Tuning a nanobody against a DUF86 protein

The surface this nanobody covers is mostly helical, with a little loop at its edges, and it mixes greasy side chains with scattered charges. It belongs to the target, a DUF86 domain-containing protein from Bacillota.

Target sequence, possibly one domain of the protein: MSKIEWEVLQEKLAALLQYYKELKTLEGITWEEYSQNYLYKRAVERLIQLMVEVATDINNMLLKSLGKGPTPDYFSSFVELAEAGVIPMDFALEIAPSTGLRNVIVHEYQKLDDRIVYASIKKTLTYYFRYLQLITDYVNSLK

Starting nanobody: EVQLVESGGGLVQAGGSLRLSCVASGITVRSSAMAWYRQPPGNERDWVATIVGGYTRYADSVKGRFTVSRDNAKNTLYLQMNSLEPEDTATYYCWDSWLDIWGQGTLVTVSS

Numbering runs sequentially along each chain, not by an antibody scheme. Every structure and every verdict on binding here is computed, and none is measured. In each step, a script makes a few swaps in the best design so far, the incumbent, which is replaced only if the variant beats it.

What do S32N and Y55F do to the starting design? The binder's S32, in CDR1, grazes target F75 and P97. Its Y55, in CDR2, rests on target V79 and M89 and hydrogen-bonds to E83. Prediction: the pair is expected to hurt, and the start remains the incumbent. The variant cannot be placed reliably. Phenylalanine lacks the hydroxyl that reaches E83, but the larger residue at 32 could equally be responsible.

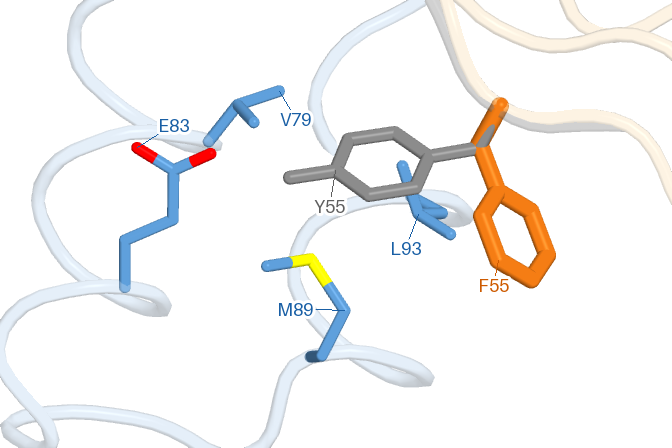
Y55F, overlaid on the earlier pose near target V79, E83, M89 and L93, with the old side chain gray, the new one orange and the target blue. Dashes in these pictures mark polar contacts in a single prediction; the text follows the consensus of the predictions, so the two can differ.

How about V52W, Y55W and W98D? Binder V52 sits against target L93, near Y55. Binder W98, in CDR3, lies against target P97, S98, K123, T124 and Y127, with a backbone hydrogen bond to K123. Prediction: the modelled interaction gets much weaker, and no dependable pose emerges. Trading a broad ring for a small acid probably gives up a lot of packing, though two tryptophans may also crowd CDR2.

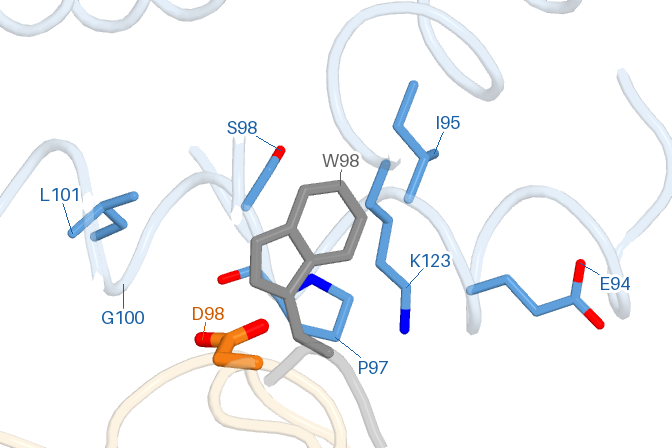
W98D, overlaid on the earlier pose near target P97, S98, L101 and K123.

What happens with S31M and G53L? Binder S31 only brushes target F75, P97, T99 and G100, and binder G53 just reaches F75. Prediction: the variant comes out behind. Its position on the target is uncertain. Both swaps add bulk near F75, and either could be too much here.

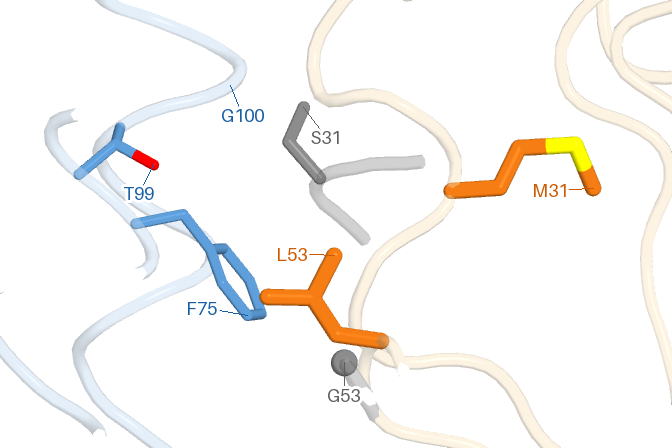
S31M and G53L, overlaid on the earlier pose near target F75, T99 and G100.

And S31N with A33K? Binder S31 has those same light contacts, while binder A33 rests on target P97. Prediction: affinity rises sharply in the model, and both swaps enter the incumbent. N31 packs against target F75, and K33 forms a salt bridge with target E94. Binder Y55 also picks up target L93, and W98 picks up target L101. Lysine is long enough to reach an acid that alanine cannot, a plausible source of the gain, although N31 may share the credit.

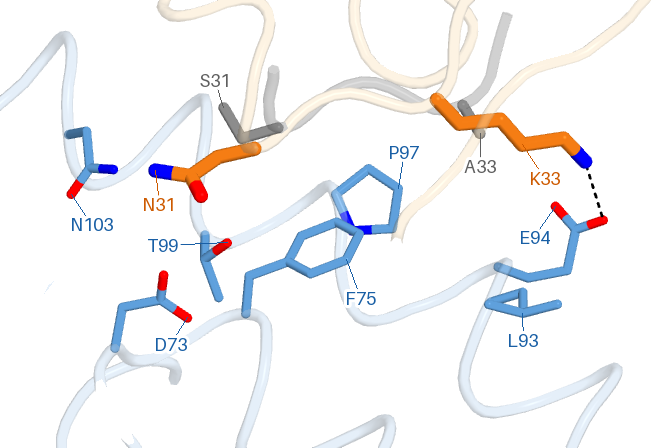
S31N and A33K, with target F75, L93, E94 and P97.

Where do K33S and W98Y lead? Binder K33 holds the bridge to target E94, and W98 spans the patch from target P97 to Y127. Prediction: the pair is strongly damaging in the model, which finds no trustworthy placement. Serine cannot make a salt bridge, and tyrosine, though aromatic, offers a smaller ring. Either loss could matter.

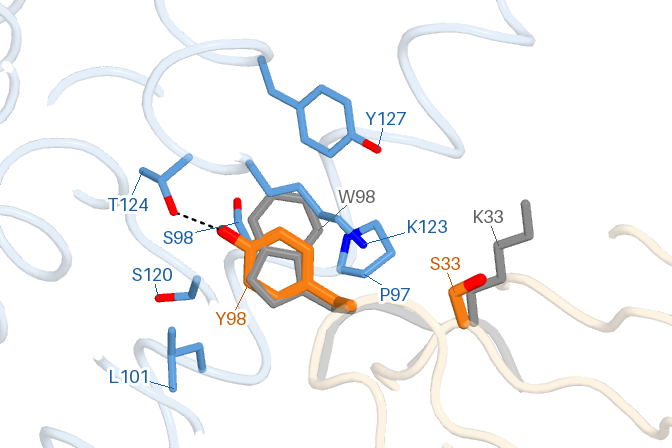
W98Y and K33S, with target P97, L101, K123 and Y127.

What about N31S, V52I and I101T? Binder N31 leans on target F75, and V52 on F75 and L93. Binder I101, in CDR3, lightly touches target I116. Prediction: this design comes out far behind, with its pose unresolved. It keeps K33, so the lysine cannot make up for these swaps together, but their separate costs are unknown.

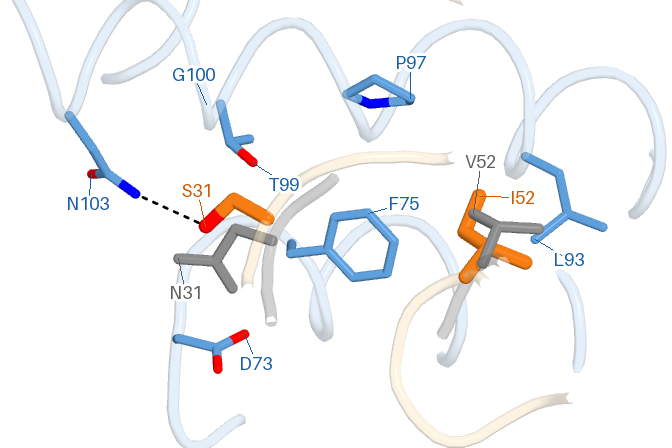
N31S and V52I, with target F75, L93, P97 and N103.

How do R30Y, G53A and Y55R fare? Binder R30, in CDR1, forms a salt bridge with target D73, and G53 skims F75. Binder Y55 hydrogen-bonds to target E83 and lies on M89 and L93. Prediction: the set is expected to help, and all three are carried forward. Y30 hydrogen-bonds to D73, and A53 settles against F75. R55 keeps M89 and L93, presumably through its long carbon stem, but shows no bond to E83. Alanine's methyl may fill a small gap, though no swap is tested alone.

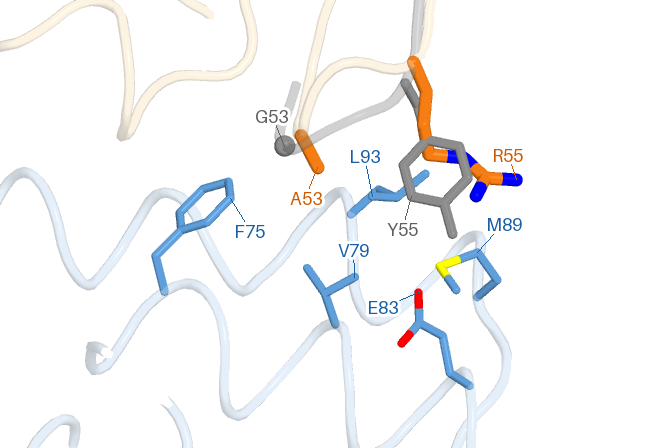
Y55R and G53A, with target F75, V79, E83, M89 and L93.

What comes of N31D and R55T? In this incumbent, binder N31 is in only faint contact with target F75, P97, G100 and N103, while R55 lies across M89 and L93. Prediction: the modelled interaction gets weaker. D31 packs on F75 and hydrogen-bonds to N103, and binder I101 gains packing on target I116, but T55 has no lasting contact. Threonine is probably too short for the hydrophobic patch, a loss that may outweigh the gains.

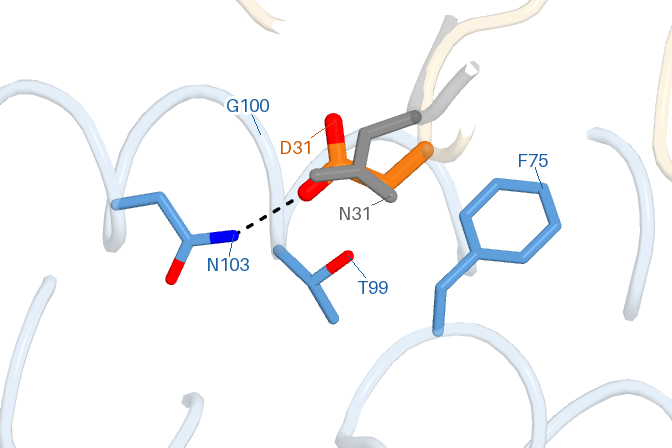
N31D, with target F75, T99, G100 and N103.

What is the effect of N31H and W98N? Binder N31 sits loosely by target F75, while W98 covers target P97, S98, K123, T124 and Y127. Prediction: the variant is expected to hurt badly, and it has no reliable pose. W98 has again been replaced in a heavy loser, which suggests its large ring matters, although histidine's part is unknown.

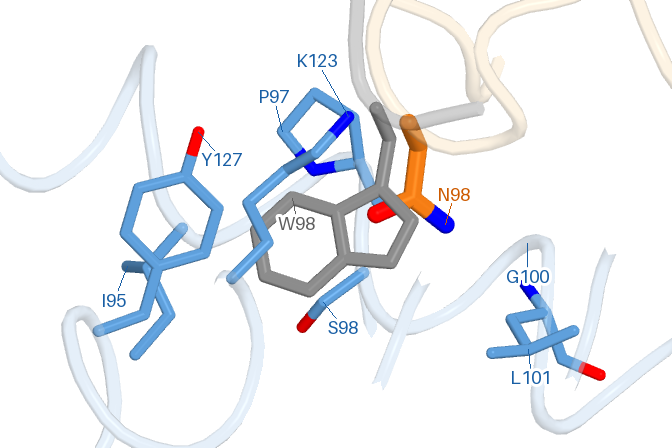
W98N, with target P97, S98, L101, K123 and Y127.

How does the model respond to Y30R and V52A? Binder Y30 hydrogen-bonds to target D73, and V52 rests on target L93. Prediction: computed affinity falls. The restored arginine merely brushes F75 and does not recover its original salt bridge. A52 still meets L93, and binder A53 gains target V79. Losing the D73 bond or thinning the cover over L93 could account for the drop.

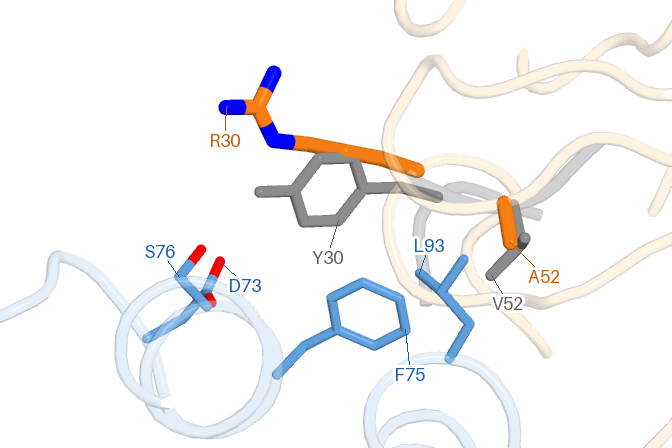
Y30R and V52A, with target D73, F75, S76 and L93.

What follows from G26L and S32Y? Both lie in the binder's CDR1, where G26 grazes target V104 and S32 grazes F75 and P97. Prediction: the pair is expected to be very damaging. L26 just reaches target K111 and Y32 packs on P97, but the nanobody shifts. Binder W98 gains a hydrogen bond to target S120, while Y30 loses its bond to D73, K33 its packing on E94, and S97 its backbone bond to K123. The added bulk seems to lever the binder out of place.

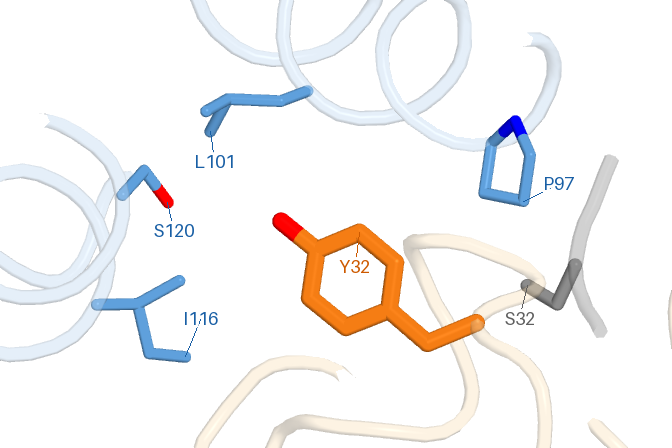
S32Y, with target P97, L101, I116 and S120.

And if Y30R is paired with A53P? Binder Y30 bonds to target D73, and A53 sits on target F75. Prediction: the modelled interaction gets far weaker. R30 finds no stable partner, while P53 stays on F75. Binder V52 gains F75 and W98 bonds to target S120, but K33 trades its packing on target E94 for L93, which R55 loses. Proline's rigid backbone may reshape CDR2, on top of any cost from R30.

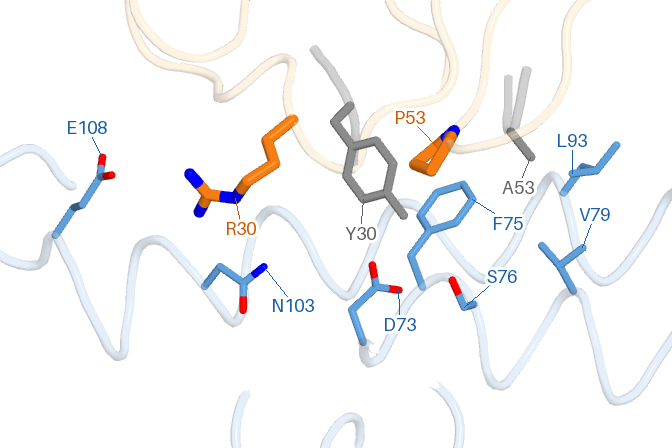
A53P and Y30R, with target D73, F75, V79 and L93.

What do S32L and L99V bring? Binder S32 is at the fringe of target F75 and P97, and binder L99, in CDR3, presses on target I116. Prediction: the variant comes out well behind and cannot be positioned with confidence. Leucine may be too large at 32, or valine too short at 99.

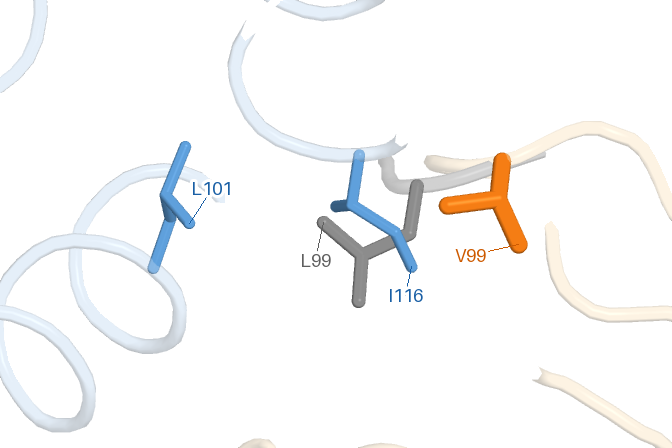
L99V, with target L101 and I116.

What about two phenylalanines, N31F and S32F? Binder N31 and S32 both lightly touch target F75 and P97, with N31 also near G100 and N103. Prediction: computed affinity falls steeply. F31 only skims F75 and P97, while F32 packs on P97. Binder W98 loses P97 and engages target S120, Y30 loses its D73 bond, and K33 its packing on E94. The resemblance to the S32Y variant suggests that a ring at 32 displaces its neighbors.

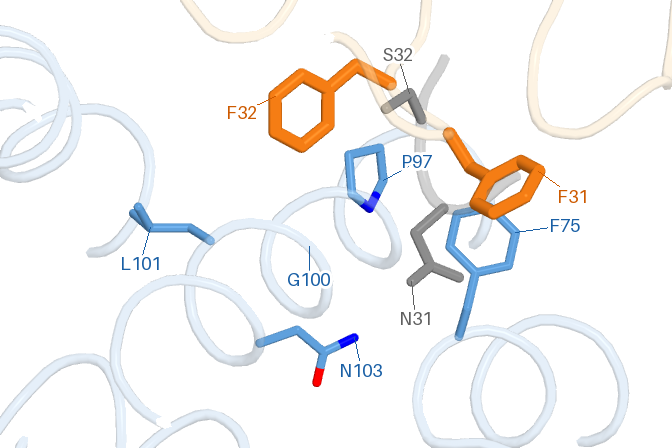
N31F and S32F, with target F75, P97, G100 and N103.

What if N31S and K33A restore the starting residues? Binder N31 hovers by target F75, and K33 both packs against target E94 and forms a salt bridge with it. Prediction: the reversal is expected to hurt greatly, and the pose becomes uncertain. This supports the earlier gain from these two positions without separating them. The lost charge pair is the likelier cause, since N31 touches so lightly.

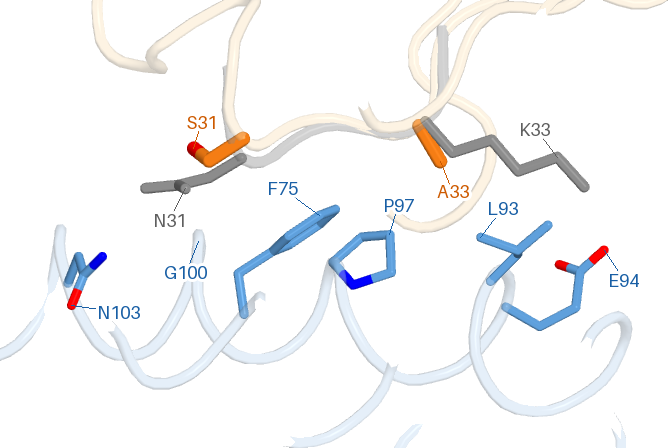
N31S and K33A, overlaid on the earlier pose near target F75, L93, E94 and P97.

How do T28K and N31M compare with the incumbent? Binder T28, in CDR1, has no consistent contact, and N31 brushes target F75, P97, G100 and N103. Prediction: the pair is highly advantageous in the model, and both swaps are kept. M31 packs against target F75, T99, G100 and N103, whereas K28 only grazes N103. Binder V2, in the framework, gains packing and a backbone hydrogen bond with target K111, and I101 packs on I116, though Y30 lets go of D73. Flexible methionine probably fills this spot well. Its earlier loss may reflect the accompanying G53L or the different background.

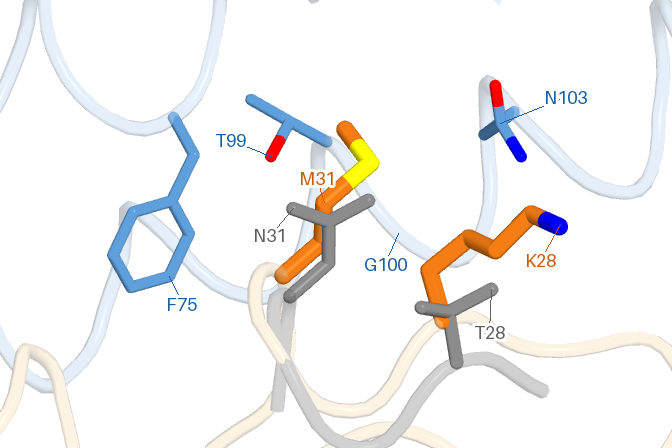
N31M and T28K, with target F75, T99, G100 and N103.

What do V52E, S97N and I101L do? Binder V52 lies on target L93, binder S97 makes a backbone hydrogen bond to target K123, and binder I101 rests on target I116. Prediction: the design comes out far behind, without a dependable pose. A charged glutamate is a poor chemical match for L93, but the two CDR3 swaps may contribute.

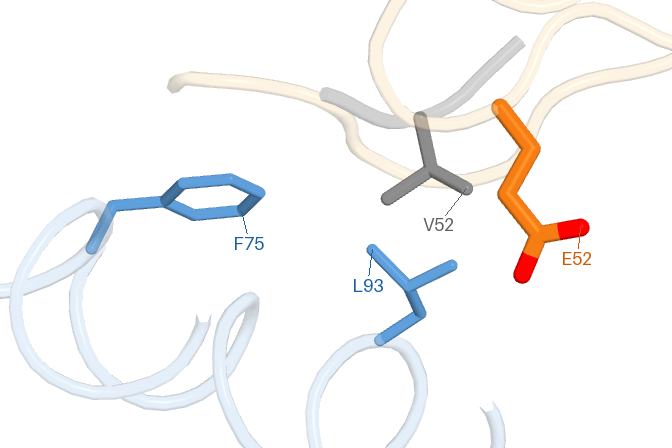
V52E, with target F75 and L93.

The best design overall carries T28K, R30Y, S31M, A33K, G53A and Y55R. It has a confidently modelled interface and is predicted to bind far better than the start.

Final nanobody: EVQLVESGGGLVQAGGSLRLSCVASGIKVYMSKMAWYRQPPGNERDWVATIVAGRTRYADSVKGRFTVSRDNAKNTLYLQMNSLEPEDTATYYCWDSWLDIWGQGTLVTVSS

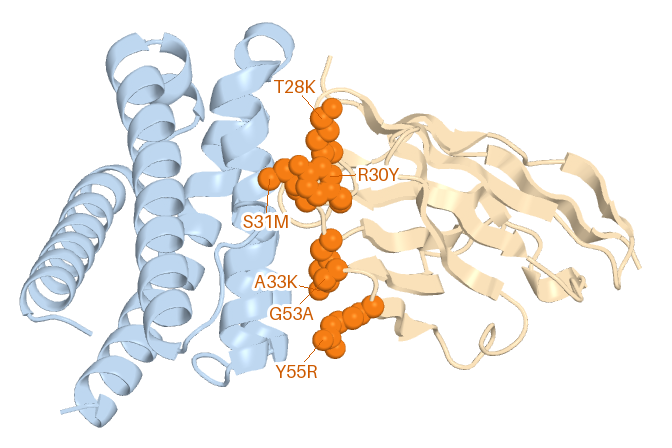
The whole final complex, with the target pale blue, the binder pale orange and the side chains that differ from the start as orange spheres.

So what does this target want? In CDR1, the predictions favor a flexible hydrophobic side chain at binder position 31, with methionine covering target F75, T99, G100 and N103, and a lysine at 33 to pair with target E94. In CDR2, they favor valine at 52 on target L93, a small alanine at 53 on F75, and a long side chain at 55 to reach M89 and L93. In CDR3, they favor keeping W98 across the patch from target P97 to Y127, with the backbones of S97 and W98 bonded to K123. Binder L99, I101 and V2 supply aliphatic cover for target I116, and V2 also holds K111. Bonds to target D73 and E83 appear dispensable, since the best design has neither.

The predictions disfavor enlarging binder S32, replacing W98 or V52, removing the charge at 33, shortening 55 to threonine, and putting leucine or proline at 53. Every swap here comes with at least one other, so these preferences are inferences, firmest where a pattern repeats.